A binder for this site on 3-dehydroquinate dehydratase, an enzyme from Gammaproteobacteria, has two kinds of chemistry to satisfy. A β-strand offers backbone groups that need precisely placed hydrogen bond partners, while the helices and loops around it mix greasy side chains with charged ones. Our 64-residue minibinder must meet both with one small fold. Every structure and every effect on binding described here is computed, not measured.

The target sequence: MNILVLNGPNLNLLGKREPEIYGSKTLEAILAELTDYANSQNVMLFHFQSNAEHELIDRIQSTLLDSAASNAPIDAIIINPAAFTHTSVALRDALLSVNLPFIEVHLSNVHKRESFRHHSYFSDIAQGVIVGLGEQGYRFALDALITTLQNKNKN

The starting design: SPPAVIVFVNEKNLNDDFIEALKSALAEILGEDIEVYIMPEDAIKSDEMIEELLEEGYPVIIIR

This is the structural model for those sequences.
Amino acid sequence: MNILVLNGPNLNLLGKREPEIYGSKTLEAILAELTDYANSQNVMLFHFQSNAEHELIDRIQSTLLDSAASNAPIDAIIINPAAFTHTSVALRDALLSVNLPFIEVHLSNVHKRESFRHHSYFSDIAQGVIVGLGEQGYRFALDALITTLQNKNKN
Amino acid sequence: SPPAVIVFVNEKNLNDDFIEALKSALAEILGEDIEVYIMPEDAIKSDEMIEELLEEGYPVIIIR
């Protein structure tokens, strides 16, 4: 079982800025711990972070090549789209095009109280949405995908 | 530490075994003292309902 974790813009700054909002642990530390946990469950974890929308799109599209080659095929995606949550139709379309199940994760439940509430381009097509568990949202998303894929993989 | 976690679950998954597994998984990750409120997904009446829960400090999980 192979799972891809995608992280959008500015998530490379986790643990370095605003730790009271997003936690004190770096993205590298979160992903290292998540990878160790995945390995204990016989899951191979891949991850990619970018501030560039097209790099995230290209990484999603490359899952089609992984399934066609001797590479490890990706079975599901965990995505924290960060700022692209409210803006990126292109990322939404990329996820639809590869037809992989995915879980949308957000670390913090701190929102602006201003008059504009922004629709997520992902939550209506995601298998699940996790908001406000901090870094543990990644762990719960992984557990949910493992359970779901094992149940579908009856043979 | 949040006071509780609010979970909305598609009715097809709402059974005693799933609820027990869900609560056990959350307790393992977040601690045994966490309260978990589980409701059917159709109890979500609006995006505003979700935003109000988040503003009060409740993490929200949606399982389709």

The binder lays its last strand along the target's strand, flanked by its two helices. Below, residues numbered up to 64 are the binder's, and those above 100 are the target's. Each mutant is made from and compared with the working design, the best so far, and its mutations are kept only if it ranks higher.

## Positions 54 and 60

What do L54->T and V60->F do near the target's V131? L54, in the second helix, touches V131 and N109 and makes a backbone hydrogen bond to N109. V60, in the strand, pairs its backbone with V131.

The mutant ranks lower. F60 keeps the pairing and adds side-chain contact with V131, but T54 loses both V131 and the hydrogen bond. Small, polar threonine may cover this spot less well than leucine.

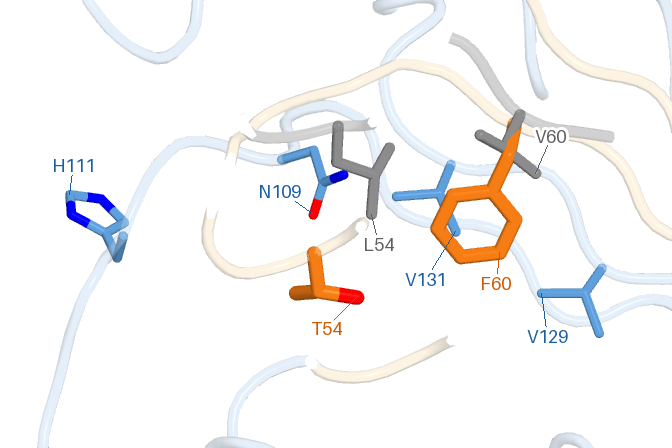
V60->F and L54->T near N109 and V131, with old side chains gray, new ones orange and target residues blue. Only one of the repeated predictions is pictured each time, with dashes for its possible hydrogen bonds; a bond that most other predictions lack is treated as absent in the text.

## Aromatics in the second helix

How do E51->W and L54->F fare? E51 rests against R117, and L54 against N109 and V131.

Computed binding goes down. W51 reaches H106, R113 and H118, while F54 spreads over S108, N109, V131 and G132. The R117 contact at position 51 and the hydrogen bond to N109 are gone, so the rings may gain surface at the expense of fit.

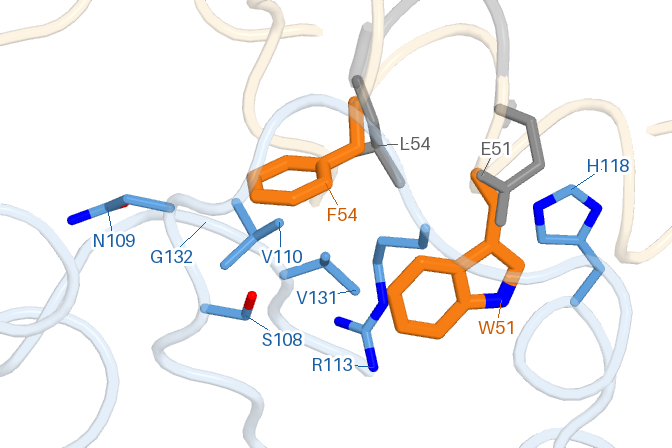
E51->W and L54->F among target residues N109, R113, H118 and V131.

## Positions 30 and 64

What follows from L30->I and R64->Y? L30, in the first helix, touches L133 and Q136. R64 pairs with Q127 and hydrogen bonds to the backbones of S123 and A126.

This pair is predicted to bind more weakly. I30 only grazes L133, and Y64 holds Q127 and meets G128 but drops the bonds to S123 and A126. Tyrosine probably cannot replace arginine's array of hydrogen bond donors.

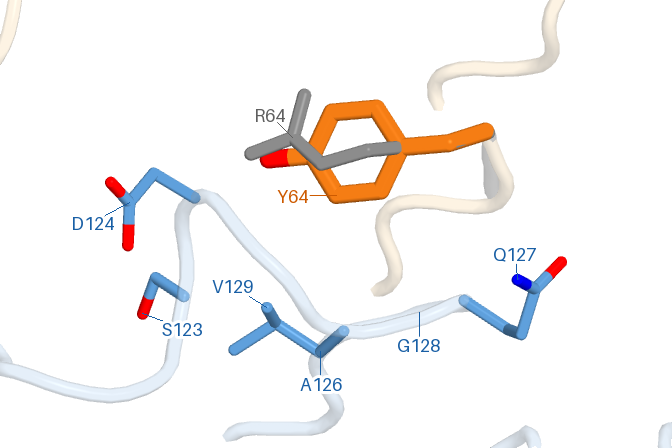
R64->Y beside the target's S123, A126, Q127 and G128.

## Trading polarity

What if L54->N is combined with R64->L? The old leucine covers N109 and V131, and the old arginine bonds to the loop carrying S123 and A126.

The predicted loss is large. The binder cannot be placed reliably, so there are no new contacts to read. Plausibly it suffers twice, with a polar amide facing V131 and a hydrocarbon facing backbone oxygens.

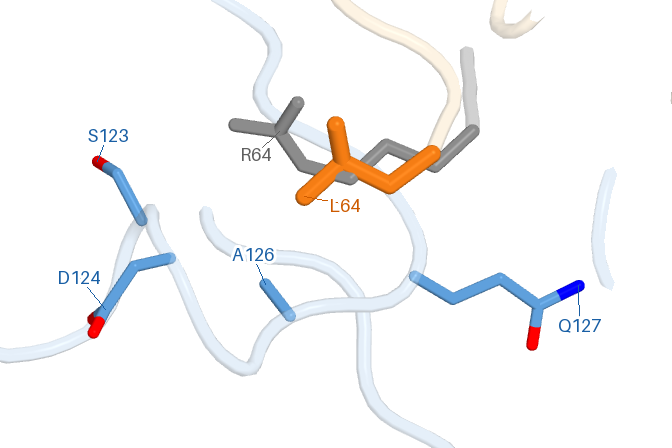
R64->L with target residues S123, A126 and Q127.

## Close relatives at 51 and 54

How does the second helix take E51->Q and L54->M? One removes the charge beside R117, and the other puts an unbranched chain over N109 and V131.

It ranks below the working design. M54 retains leucine's contacts, while Q51 moves from R117 to H118. Lost attraction to the arginine may contribute, though the two mutations cannot be separated.

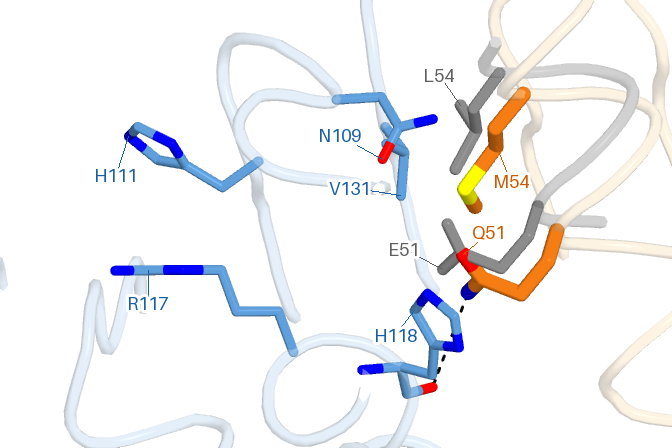
L54->M and E51->Q near the target's N109, R117, H118 and V131.

## Positions 28 and 60

What happens with E28->I and V60->A? E28, in the first helix, forms a salt bridge with R139, and V60 bonds to V131 through its backbone.

Computed binding drops sharply, and no dependable arrangement of the complex emerges. Isoleucine cannot form a salt bridge, and alanine favors strands less than valine does, so either could be responsible.

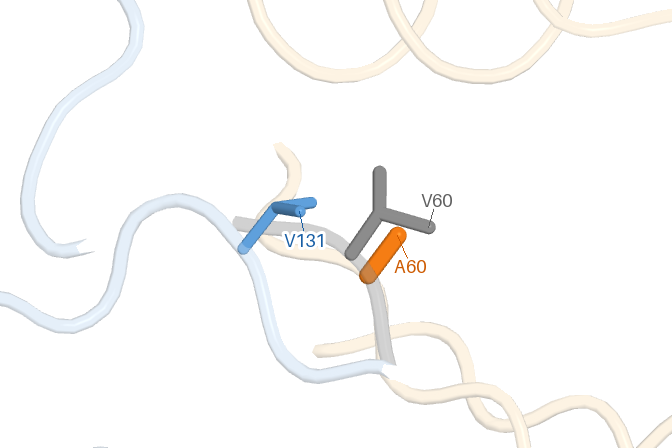
V60->A opposite the target's V131.

## Side-chain length in the first helix

Where do L22->F and E28->D leave the design? L22 leans on the ring of F140, while E28 pairs with R139.

The result is a predicted loss. F22 still meets F140, but D28 finds no lasting partner. Aspartate keeps the charge on a chain one carbon shorter, which suggests that the salt bridge depends on reach.

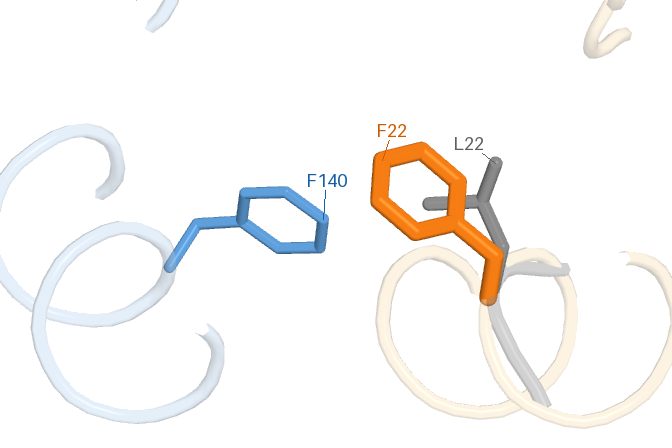
L22->F next to the target's F140.

## Polar residues at 29 and 62

What is the effect of I29->T with I62->Q? I29, in the first helix, sits among Q136, R139 and F140. I62 meets V129 with both backbone and side chain.

Weaker binding is predicted. T29 loses R139, and Q62 keeps only the backbone pairing. Elsewhere, L22 and I61 leave F140 as A25 reaches it, and F18 finds T147. Removing hydrophobic bulk seems to shift how the binder sits.

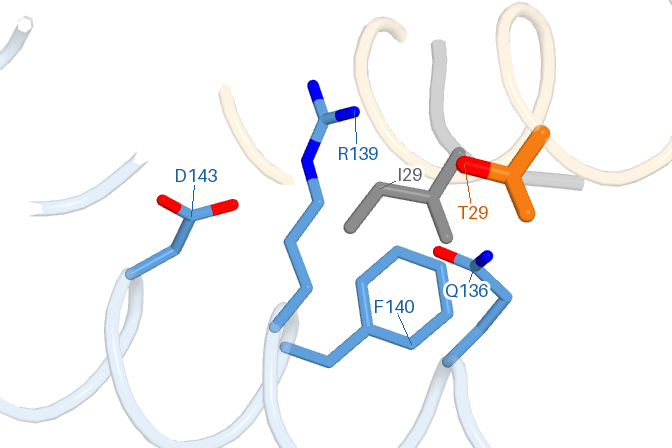
I29->T among target residues Q136, R139 and F140.

## Polar residues at 54 and 64

How do L54->T and R64->Q compare with the originals? L54 contacts N109 and V131, and R64 engages S123, A126 and Q127.

This mutant ranks lower. Q64 preserves the hydrogen bonds but no longer rests against Q127, and T54 touches only V131. Hydrogen bonds at 64 may not suffice when close packing is lost at both positions.

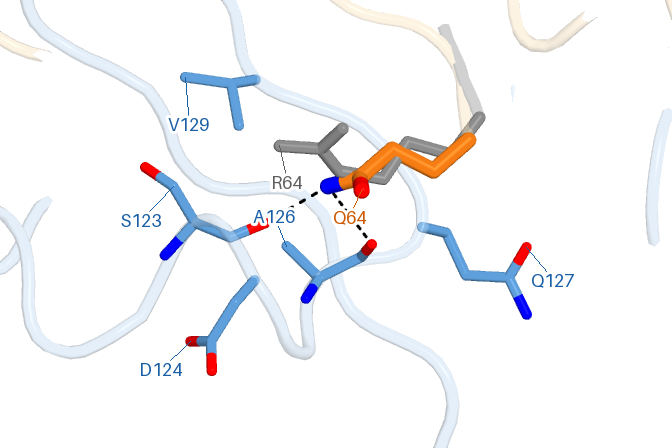
R64->Q alongside the target's S123, A126 and Q127.

## Rings near L133

What comes of L30->W and I61->Y? L30 touches L133 and Q136, and I61 points from the strand into a hydrophobic cluster of I130, L133 and F140.

The mutant is predicted to bind far more weakly, and its position on the target is uncertain. Crowding is a likely cause, since two large rings, each with a polar group, now compete for the space around L133.

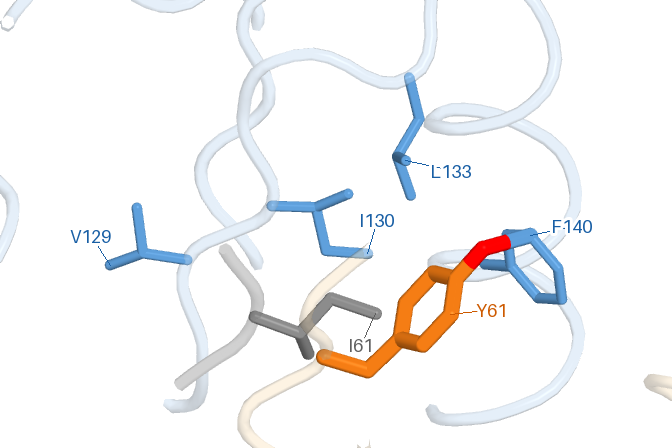
I61->Y with target residues I130, L133 and F140.

## Charges at 51 and 58

What do E51->D and Y58->K change? E51 lies against R117, while Y58, in the loop before the strand, just brushes N109.

Computed binding falls. Neither new residue keeps a consistent contact with the target. Aspartate may be too short to reach R117, and the contacts say little about the tyrosine's role.

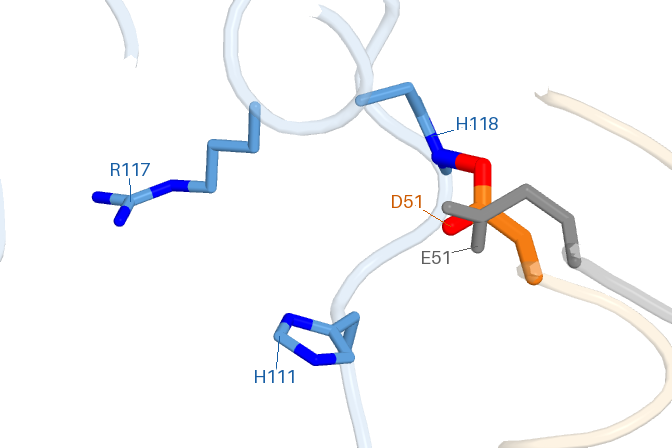
E51->D near the target's H111, R117 and H118.

## Positions 29 and 63

How does the interface respond to I29->Y and I63->Q? I29 nestles against Q136, R139 and F140, whereas I63, late in the strand, hardly reaches Q127.

It ranks much lower. Y29 keeps R139 and F140 but loses Q136, and Q63 stays at the margin. Tyrosine may be too bulky here, but these modest contact changes do not explain so large a drop.

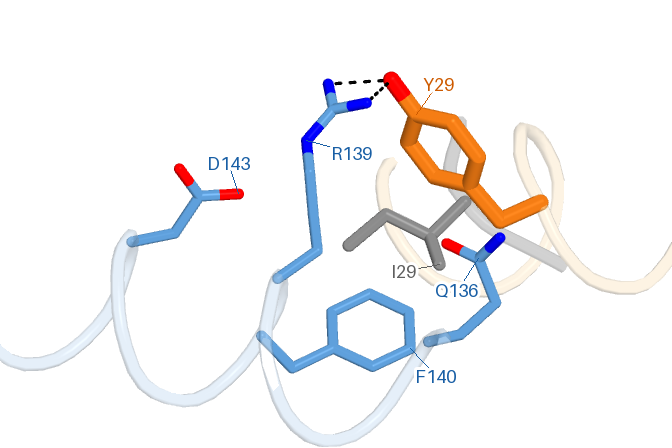
I29->Y facing target residues Q136, R139 and F140.

## Positions 25 and 63

What about A25->M with I63->S? Both old residues make only glancing contact, A25 from the first helix to F140, and I63 to Q127.

This mutant is predicted to bind more tightly and becomes the working design, with both mutations carried forward. M25 stretches across F140, D143 and A144, while S63 remains marginal and L54 loses its hydrogen bond to N109. Flexible methionine probably fills space that alanine leaves open, although it is never tested alone.

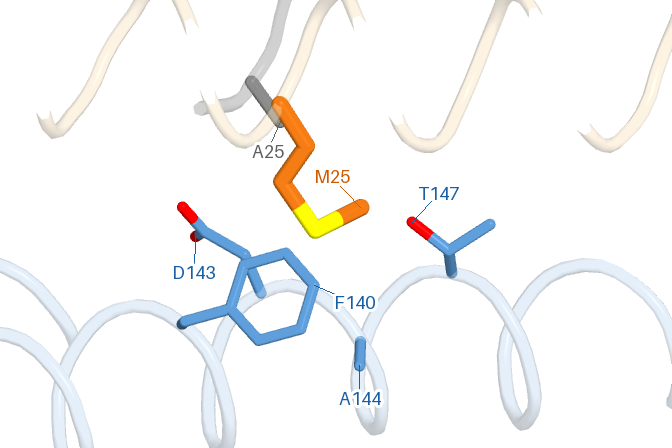
A25->M beside the target's F140, D143, A144 and T147.

## Positions 57 and 62

What do G57->E and I62->M bring? G57, in the loop, makes a backbone hydrogen bond to N109, and I62 pairs with and leans on V129.

They bring a large predicted loss, with no trustworthy placement of the binder. Glycine allows backbone angles that glutamate resists, and methionine lacks isoleucine's strand-favoring branch, so the loop or strand may lose its shape.

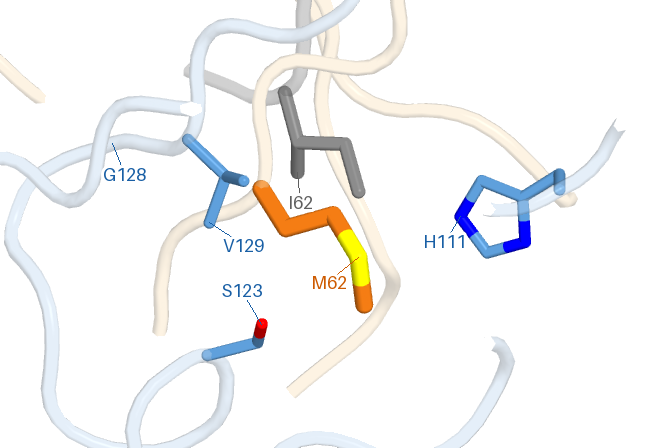
I62->M with target residues S123, G128 and V129.

## Positions 30 and 55

How much do L30->G and E55->Q matter? In the working design L30 touches Q136, while E55, which initially bridged to R117, has no regular partner.

Computed binding goes down. Neither new residue engages the target, M25 loses A144, and E28 comes close to the similarly charged D143. Glycine may loosen the first helix as well as removing a contact.

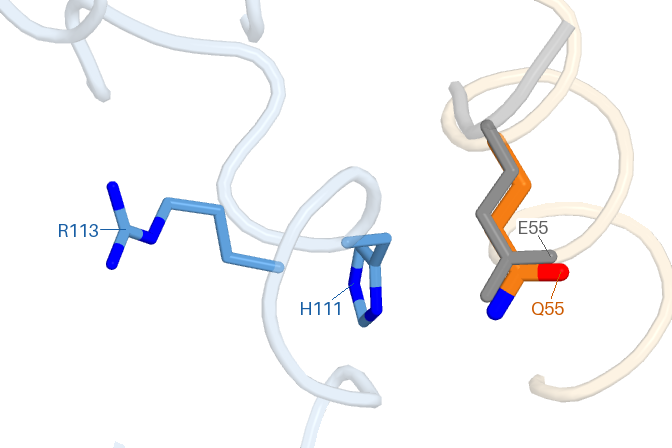
E55->Q near the target's H111 and R113.

## Valine at 22, leucine at 63

What results from L22->V and S63->L? At this stage L22 only skims F140, and S63 only skims Q127.

The pair gives a predicted gain, and both mutations join the working design. V22 still makes little contact, but L63 now rests against F140. A further hydrophobic partner for that ring is the likely reason, though valine could contribute too.

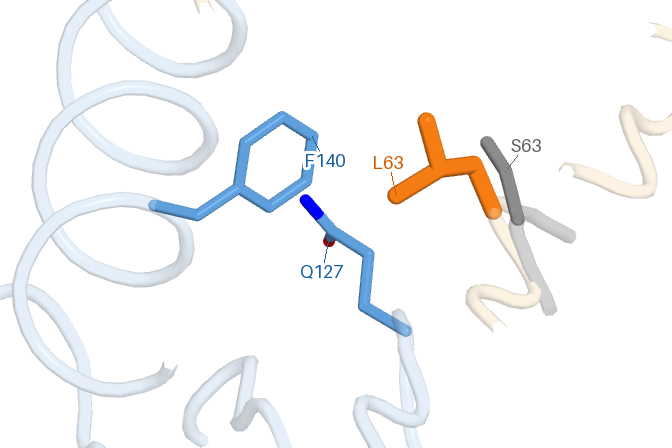
S63->L with target residues Q127 and F140.

## Isoleucine at 22 and 63

How do V22->I and L63->I fare? V22 grazes F140, and L63 sits firmly against it.

The mutant ranks lower, so V22 and L63 stay. I22 remains at the edge of F140, and I63 merely brushes F140 and Q127. Leucine and isoleucine are isomers, which suggests that the position of the branch decides how well residue 63 meets the ring.

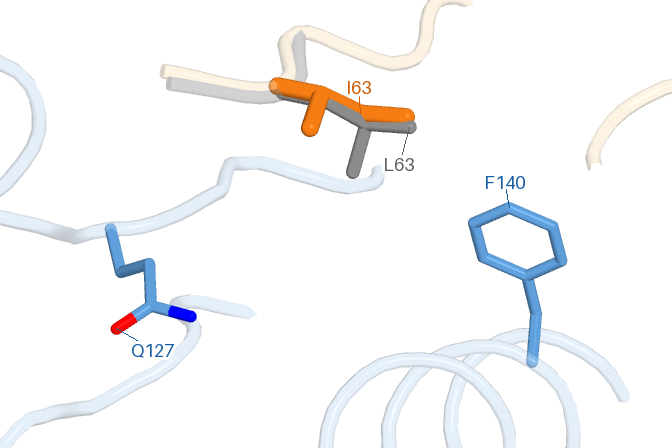
L63->I beside the target's Q127 and F140.

## What this target wants

The best design carries L22->V, A25->M and I63->L, and is predicted to bind far more tightly than the start.

Its sequence: SPPAVIVFVNEKNLNDDFIEAVKSMLAEILGEDIEVYIMPEDAIKSDEMIEELLEEGYPVIILR

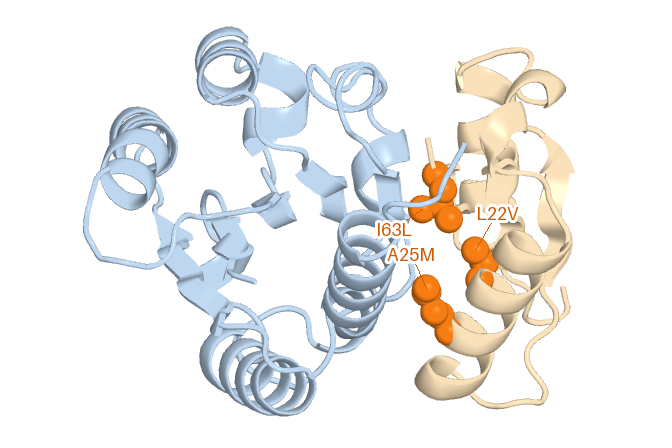
The whole final complex, with the target pale blue, the binder pale orange and side chains that differ from the start as orange spheres.

The predictions favor a paired strand beside a hydrophobic cluster. The backbones of binder residues V60, I62 and R64 bond to the target's V131, V129 and Q127, with branched side chains preferred at 60 and 62. The target's F140 is surrounded by the binder's M25, L26, I29, I61 and L63. That cluster appears to suit a long, flexible chain at 25, which also reaches D143, A144 and T147, along with isoleucine at 29 and 61 and leucine at 63.

Around the rim, they favor glutamate at 28 for the salt bridge to R139, glutamate at 51 near H118, leucines at 30 and 54, glycine at 57, and arginine at 64 to bond with the backbone of S123.

Because the mutations come in pairs, each single-position preference is an inference. Still, the predictions weigh against swapping aliphatic interface residues for aromatic rings, putting polar groups in place of well-packed hydrophobic ones, and shortening the glutamates. Here, a side chain's shape seems to count for more than how many target residues it touches.